The starting design is an antibody Fv that sits across a mostly helical face of COP9 signalosome subunit 3 (csn3) from Dictyostelium discoideum.

Target: AFKKYKKAIEAFKFVITAPASALSAITVEAYKKYLIVYLIQFGSVQHFPKCTPAVVQRNIKSHCKPYTEFVQSFSNGNINDIMNKASSGAEFFQKDSNWGLVKLSIKSTYRRNIKKLTQTFMTLSINDIAEKVSLPKAKAEQFVLKMIEEGEIFATINQKDGMVTFDECFE

Starting Fv: VH: EVQLVQSGAEVKKPGESLKISCKGSGYSFTDYWLGWVRQMPGKGLDWIGIIYPGDSDTRYSPSFQGQVTMSVDKSITTAYLQWNSLKASDTAMYYCARLEFFDYGAFDIWGQGTLVTVSS VL: DIQMTQSPSSLSASVGDRVTITCRASQGISSYLAWYQQKPEKAPKSLIYAASSLQSGVPSRFSGSGSGTDFTLTISSLQPEDFATYYCQQYNSYPLTFGQGTKLEIK

Computed backbone of the complex, before any changes:
Amino acid sequence: AFKKYKKAIEAFKFVITAPASALSAITVEAYKKYLIVYLIQFGSVQHFPKCTPAVVQRNIKSHCKPYTEFVQSFSNGNINDIMNKASSGAEFFQKDSNWGLVKLSIKSTYRRNIKKLTQTFMTLSINDIAEKVSLPKAKAEQFVLKMIEEGEIFATINQKDGMVTFDECFE
Amino acid sequence: EVQLVQSGAEVKKPGESLKISCKGSGYSFTDYWLGWVRQMPGKGLDWIGIIYPGDSDTRYSPSFQGQVTMSVDKSITTAYLQWNSLKASDTAMYYCARLEFFDYGAFDIWGQGTLVTVSS
Amino acid sequence: DIQMTQSPSSLSASVGDRVTITCRASQGISSYLAWYQQKPEKAPKSLIYAASSLQSGVPSRFSGSGSGTDFTLTISSLQPEDFATYYCQQYNSYPLTFGQGTKLEIK
């Protein structure tokens, strides 16, 4: 799962870092996808690949404002800001046919954060999980159940008290 | 534009079955949860449940569990609310509504409502 | 289940007034609260999500605040078109629940 986007990121880097005397439409499109796919793959933001030409760095932000604002919103971890930036940019993301990637970046971030909790805690309530990952309780429960079904995490949920016990995977 | 268009008003007698519809357009129907909300005459709003059209996953309010059935036909982007045996107490306005931000948030788009009248 | 209690149940106010409607949850819901406006014979319209975030196209005179159990909807300068019933709704936990509504009448 983690490595399936690495090849795409390298391809986008090739386009973004190519020697250029002016900013091209192909570079703009590659940068839009790079930002989101990098966030999906690594859970963090790297605005410019190493060796990005100065003309690209100087001119590209005005063409990608909804994208840079969206990925920047993940730095503070505030779900309301993330959802606000996704919503305010939705028309642009849909026009560019990138709405699917935006949706995936949000979902992958919550899954990553929930998985990190399984590595730190042995037991948490659904309420605790929801608070720690900044999701409504109902949505946190849905993510946990789906992640168990898909084998992404190994856990048992006590339906009576809502306690989740994380199990170690054998092998 | 994003729309939810509901079927027309219904006048029924107790014991009859009914299936009302909500057609979504202008958005990716399978990517957003769709909810049903009841408003009895002169009263507030009651959540019936939500359904995810992508896989038909459902969540019902305990007050409505077993009383109604939600379903979808994603090939025609339409959701349904169905009763097998109506009661006079089912007389109400029924709204469908989309959950904002696909699977997180409040209801952002509402249908126009379907008035269901059940009387002897 | 989380019960949502609105107050007042109704109020009258004049154009230009500042109006505040409150909503109290029976358990903590963080900031997972929405506000809706419903005019007679019309479907509800979403105003606020996440307690304080204004929906697109909603006039800036509407604002929301609160976290935990106590929330407010404020209309800073009441307009004639604001005559309606207002509902809060929590979306932290299933079942999703609405307040009983607050009817706002213009004098």
């Amino acid at each position: 799962a983690f490595k399936k986007y690495k090849k795409a990121i390298e391809a986008f880097k090739f386009v973004i870092t190519a020697p250029a005397s002016a900013l091209s439409a192909i570079t703009v499109e590659a940068y839009k996808k790079y930002l989101i796919v990098y966030l999906i793959q690594f859970g963090s933001v790297q605005h410019f690949p190493k060796c990005t030409p100065a003309v690209v760095q100087r001119n590209i932000k005005s063409h990608c404002k909804p994208y840079t604002e969206f990925v920047q919103s993940f730095s503070n971890g505030n779900i309301n800001d993330i959802m606000n930036k996704a919503s305010s940019g939705a028309e642009f993301f849909q026009k560019d046919s990138n709405w699917g990637l935006v949706k995936l970046s949000i979902k992958s971030t919550y899954r990553r954060n929930i998985k990190k909790l399984t590595q730190t805690f042995m037991t948490l309530s659904i309420n605790d999980i929801a608070e720690k990952v900044s999701l409504p309780k109902a949505k946190a429960e849905q993510f946990v159940l789906k992640m168990i079904e898909e084998g992404e995490i190994f856990a048992t949920i006590n339906q009576k008290d809502g306690m989740v016990t994380f199990d170690e995977c054998f092998e | 534009e994003v729309q939810l268009v509901q079927s027309g008003a219904e006048v029924k007698k107790p014991g009859e079955s009914l299936k009302i519809s909500c057609k979504g357009s202008g958005y990716s129907f399978t990517d957003y949860w769709l909810g049903w909300v009841r408003q009895m005459p002169g009263k507030g709003l009651d959540w019936i449940g939500i359904i995810y059209p992508g896989d038909s996953d459902t969540r019902y309010s305990p007050s409505f569990q077993g009383q109604v059935t939600m379903s979808v036909d994603k090939s025609i982007t339409t959701a349904y609310l169905q009763w097998n045996s109506l009661k006079a107490s089912d007389t109400a306005m029924y709204y469908c509504a989309r959950l904002e931000f696909f699977d997180y948030g409040a209801f952002d788009i509402w249908g126009q409502g379907t008035l269901v009248t059940v009387s002897s | 289940d989380i019960q949502m209690t609105q107050s007042p149940s109704s109020l009258s106010a004049s154009v230009g007034d500042r109006v505040t409607i409150t909503c109290r949850a029976s358990q903590g819901i963080s900031s997972y609260l929405a506000w809706y406006q419903q005019k007679p014979e019309k479907a509800p319209k979403s105003l606020i999500y996440a307690a304080s975030s204004l929906q697109s196209g909603v006039p800036s005179r509407f604002s929301g605040s609160g976290s935990g159990t106590d929330f407010t909807l404020t209309i800073s300068s009441l307009q004639p078109e604001d005559f309606a019933t207002y509902y809060c709704q929590q979306y932290n936990s299933y079942p999703l629940t609405f307040g009983q509504g607050t009817k706002l009448e213009i004098k």

Numbering runs sequentially along each chain, and antibody residues are labelled heavy or light. In CDR-H3, heavy Phe101 rests on target Met83, heavy Phe102 on target Trp99 and Lys103, and heavy Tyr104 on target Pro136. Heavy Asp31 and Asp103 form salt bridges with target Lys103 and Lys107, respectively, while light Tyr32, Asn92 and Tyr94 hold the target from Ser134 to Ala138. All structures and binding effects here are computed predictions, not experimental findings.

Round one makes light Y32M, replacing a CDR-L1 tyrosine that hydrogen-bonds to the target backbone at Ser134 and Leu135 and lies against Leu135 and Pro136. With this mutation, the predicted hold on the target tightens greatly, giving the best design so far. Methionine lies along all three residues, and the pose shifts, bringing CDR-H1 to target Gln94. A flexible side chain may let the Fv settle differently.

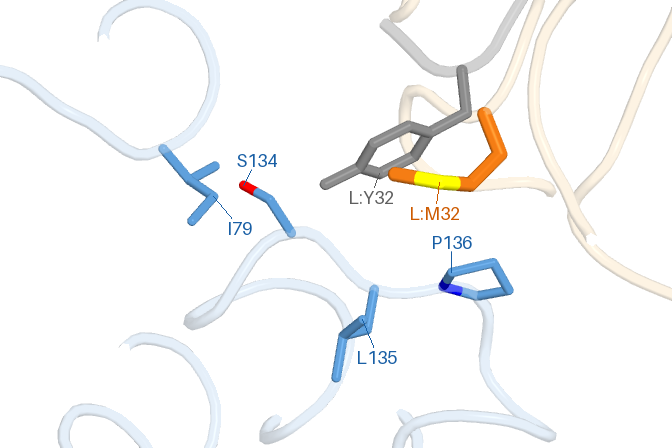
Light Y32M, with the old side chain gray, the new one orange, and target Ile79, Ser134, Leu135 and Pro136 blue. These views use one predicted model apiece and draw its polar contacts as dashes; the text counts only contacts that most of the models share.

Round two combines heavy L99E and E100D with light M32Y. In CDR-H3, heavy Leu99 has no lasting contact and heavy Glu100 hydrogen-bonds to target Ser87; light Met32 covers the target's Ser134–Pro136 loop. As a result of these mutations, predicted affinity decreases sharply, and they are dropped. No reliable pose emerges to explain why.

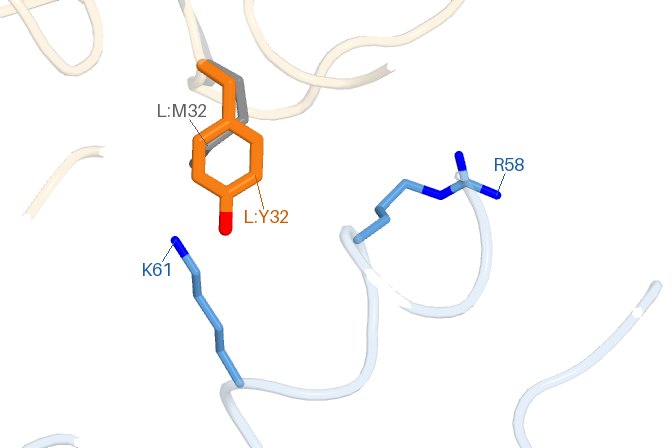
Light M32Y, with the old binder laid onto the new pose and target Arg58 and Lys61 drawn.

Round three replaces the same residues through heavy L99D and E100S and light M32Y. This renders the binder neither more nor less potent in predicted binding, so nothing is kept. Neither new heavy residue engages the target, but in a shifted pose heavy Asp103 pairs with target Lys103, perhaps offsetting lost contacts with target Gln94.

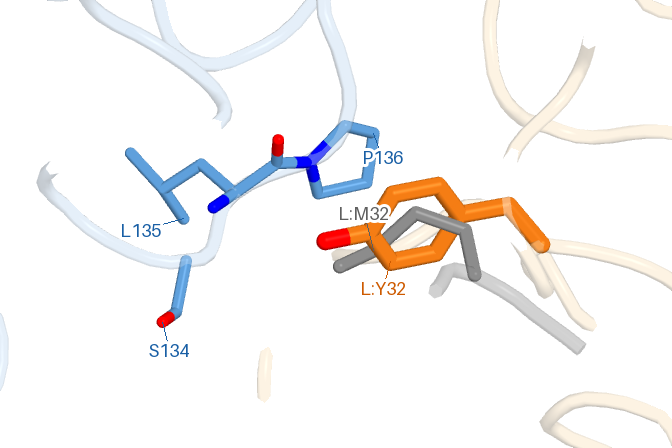
Light M32Y beside target Ser134, Leu135 and Pro136.

Round four tries heavy L99Q and E100D with light M32Y, again on the round-one design. With these, the modelled hold probably loosens, and they are set aside. Heavy Gln99 hydrogen-bonds to target Lys139 and new salt bridges form as CDR-H1 leaves target Gln94, an exchange that offers no clear explanation.

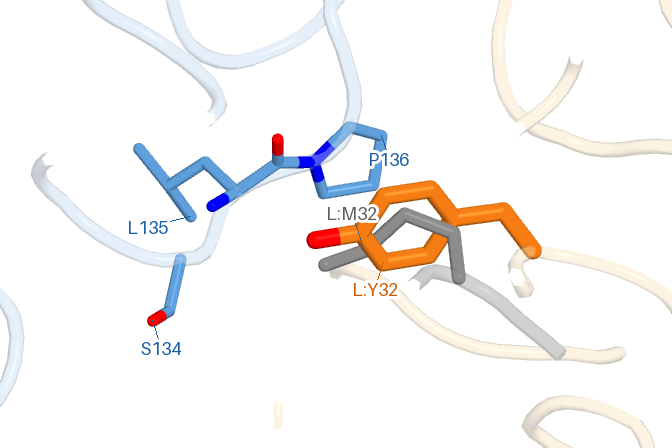
Light M32Y and the target loop of Ser134, Leu135 and Pro136.

Round five joins heavy E100D and light M32Y to heavy S28R, at a CDR-H1 serine whose backbone bonds to target Gln94. As a result, predicted affinity increases, and this becomes the best design so far. Neither heavy Arg28 nor Asp100 holds the target, but the pose shifts and heavy Phe101 settles against target Val102 and Lys103. Light Tyr32 bonds to the backbone of target Leu135. The shorter acid may help reseat CDR-H3, though this round alone cannot assign credit.

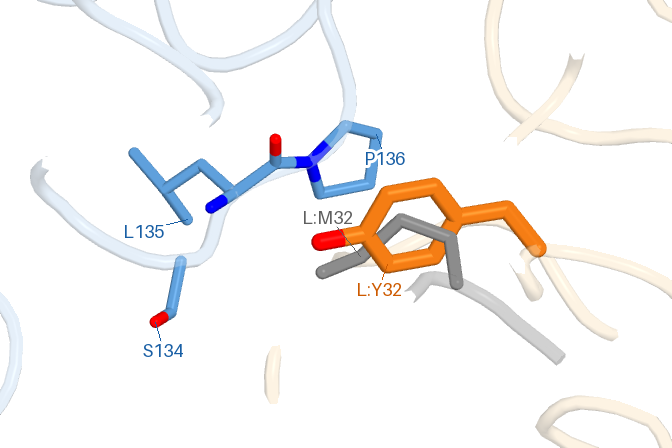
Light M32Y against target Ser134, Leu135 and Pro136.

Round six makes heavy R28S and F102L. The arginine has no steady partner, while the phenylalanine now touches target Met83 and Ile106. The pair renders the binder less potent in predicted binding and is discarded. Leucine reaches only Met83, and heavy Phe101 loses its packing against target Val102 and Lys103, suggesting that this hydrophobic patch needs the larger ring.

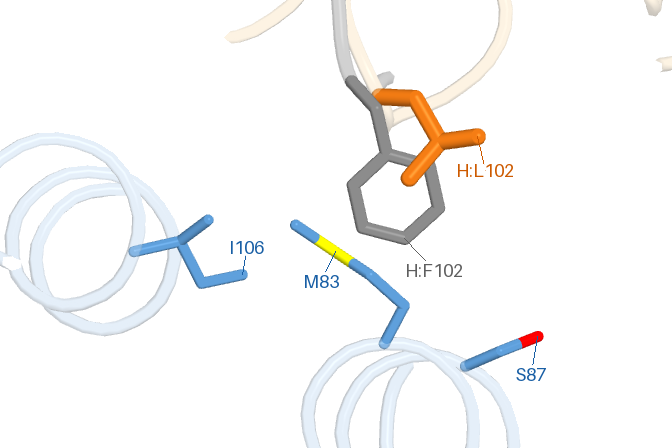
Heavy F102L with target Met83, Ser87 and Ile106.

Round seven brings heavy W33Y and D103L with light S93M. Heavy Asp103 pairs with target Lys103 and Lys107, heavy Trp33 grazes target Lys139 and Gln142, and light Ser93 brushes target Lys137 and Ala138. With these mutations, the predicted hold loosens, and none is kept. The tyrosine hydrogen-bonds to target Lys139 and Gln142, the leucine meets Pro136 and Lys139, and the methionine meets Lys137. Losing an acid among lysines plausibly outweighs those gains.

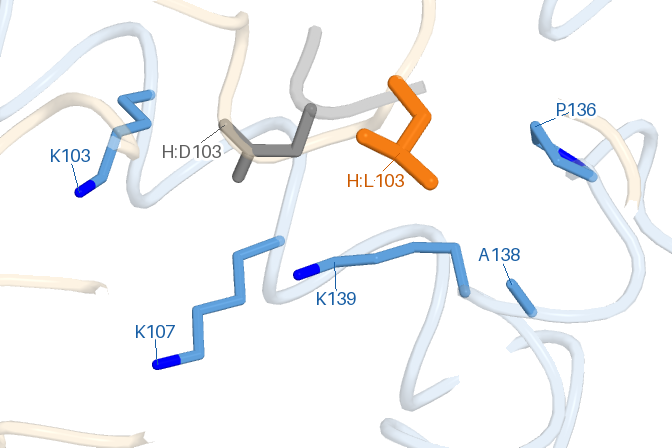
Heavy D103L among target Lys103, Lys107, Pro136, Ala138 and Lys139.

Round eight makes heavy R28S along with A106Y and I109Y in CDR-H3, all at positions without stable target contact. Computed affinity holds, and the round-five design stays. Neither tyrosine engages the target, which may explain the indifference, and the serine only skims target Trp99.

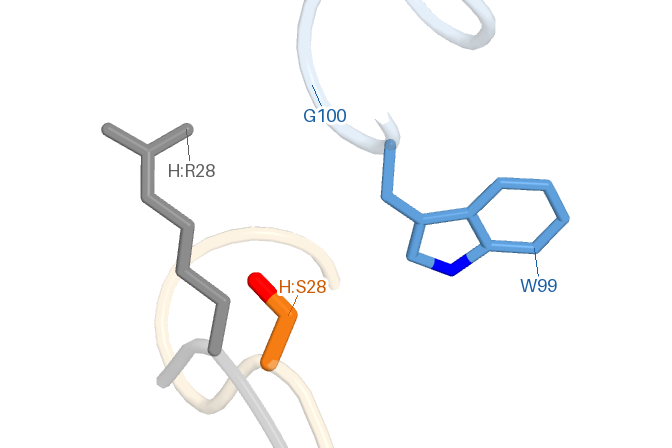
Heavy R28S near target Trp99 and Gly100.

Round nine changes the same residues through heavy R28S, A106G and I109Y. This renders the binder slightly more potent in predicted binding, making it the best design so far. The new residues add only the serine's faint touch on target Trp99. Elsewhere, heavy Tyr52 comes to rest on target Lys103, and heavy Asp103 loses its bridge to target Lys107. Any benefit is presumably indirect, perhaps through loop shape.

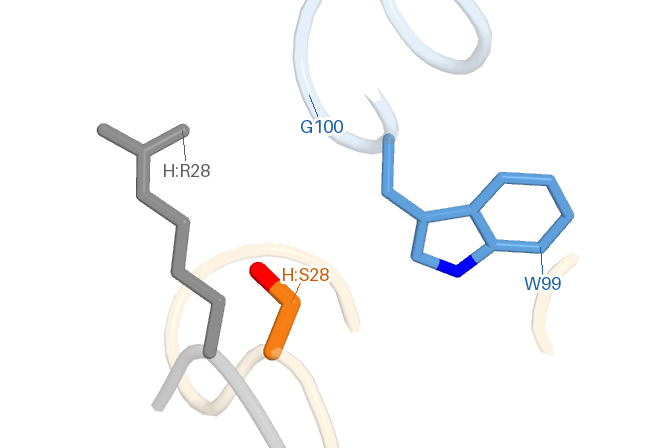
Heavy R28S with target Trp99 and Gly100.

Round ten introduces heavy G105S and the reversions G106A and Y109I, where no old residue holds the target. With these, the modelled hold loosens, so the round-nine design remains. The contacts do not change and give no explanation; the loop may need glycine's backbone freedom at heavy position 105.

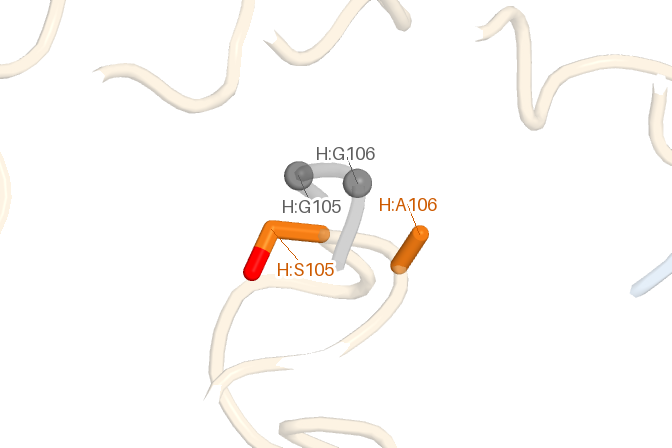
Heavy G105S and G106A, with no target residue close enough to draw.

Round eleven pairs heavy G106A and Y109I with heavy G54D, at a CDR-H2 glycine also clear of the target. Predicted affinity holds, and the set is not adopted. The aspartate finds no partner, so its charge probably matters little.

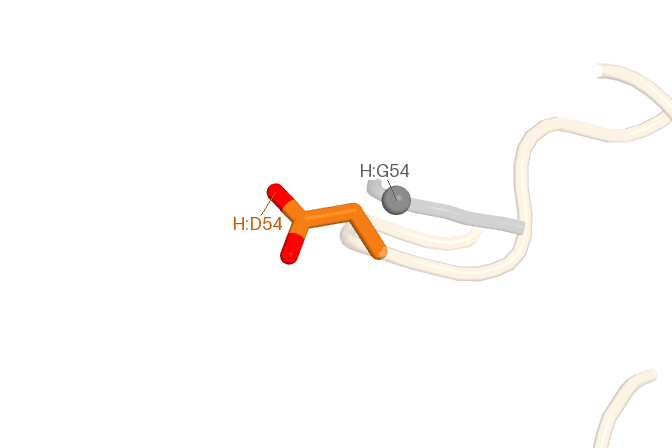
Heavy G54D, with no target residue within drawing range.

Round twelve makes heavy R59Y, L99E and G106Y. The CDR-H2 arginine leans on target Gln142, the leucine grazes target Lys139, and the glycine has no steady contact. These render the binder far less potent in predicted binding and are dropped. There is no trustworthy pose to inspect, as in the earlier round containing heavy L99E.

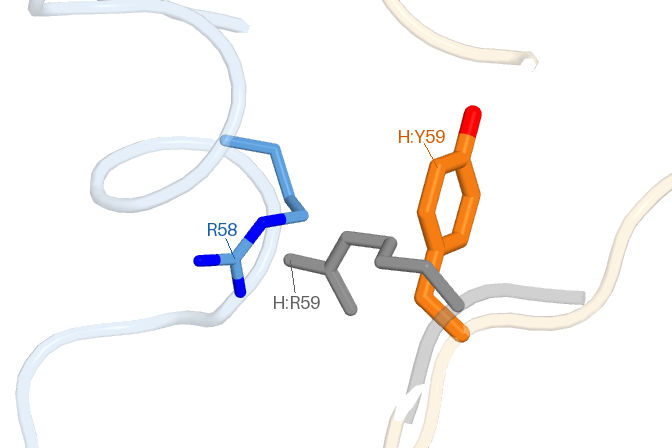
Heavy R59Y, with the old binder laid onto the new pose and target Arg58 drawn.

Round thirteen makes just heavy R59Y and G106Y. With these, the predicted hold is essentially unchanged, and neither is kept. Heavy Tyr59 takes over the contact with target Gln142. The comparison pins the previous loss on heavy L99E. Glutamate may disturb the base of CDR-H3, though charge alone seems an insufficient explanation, since round three tolerates aspartate there alongside heavy Ser100.

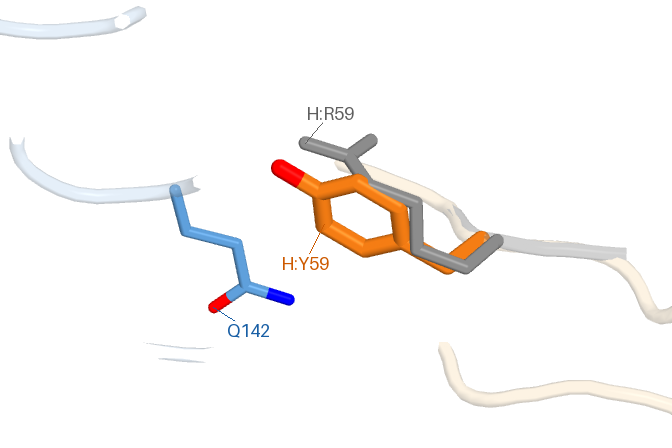
Heavy R59Y beside target Gln142.

Round fourteen makes only heavy G106A and Y109I, both out of steady contact. Expected affinity holds, and the best design so far stands. Neither replacement engages the target, and contacts elsewhere merely trade off. This variant differs from round ten's only by lacking heavy G105S, and from round six's only by lacking heavy F102L, which implicates each in its round's loss.

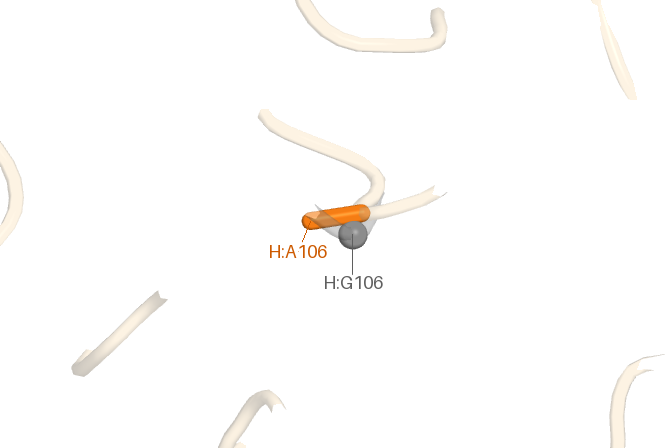
Heavy G106A, with no target residue near enough to show.

The overall best comes from round nine: VH: EVQLVQSGAEVKKPGESLKISCKGSGYSFTDYWLGWVRQMPGKGLDWIGIIYPGDSDTRYSPSFQGQVTMSVDKSITTAYLQWNSLKASDTAMYYCARLDFFDYGGFDYWGQGTLVTVSS VL: DIQMTQSPSSLSASVGDRVTITCRASQGISSYLAWYQQKPEKAPKSLIYAASSLQSGVPSRFSGSGSGTDFTLTISSLQPEDFATYYCQQYNSYPLTFGQGTKLEIK

It carries heavy E100D, A106G and I109Y and is predicted to bind far better than the start. The round-fourteen variant, which is simply the start plus heavy E100D, does about as well. That mutation therefore appears to supply most of the gain, probably by repositioning CDR-H3.

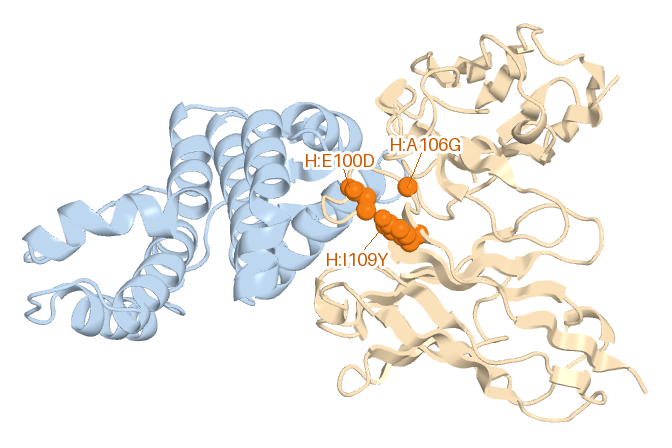
The final complex, target pale blue and binder pale orange, with heavy E100D, A106G and I109Y as orange spheres.

Against this target, the predictions favor aromatic rings at heavy 101 and 102, the first over target Trp99, Val102 and Lys103, the second over target Met83, Ala86 and Ile106. They favor acids facing lysines, with heavy Asp103 at target Lys103 and Lys139 and heavy Asp55 at target Lys146. Heavy Asp31 and Tyr32 add hydrogen bonds around target Trp99 and Gly100. Light Tyr32, Asn92 and Tyr94 secure target Leu135 to Ala138, although methionine also suits light 32 in the starting background. Either arginine or tyrosine at heavy 59 can cover target Gln142.

Behind these contacts, the preferred heavy residues are Leu99, a short side chain such as aspartate at 100, and Gly105, while 106 and 109 are permissive. The predictions argue against glutamate and probably glutamine at heavy 99, leucine at heavy 102, serine at heavy 105 and, less certainly, removing the acid at heavy 103.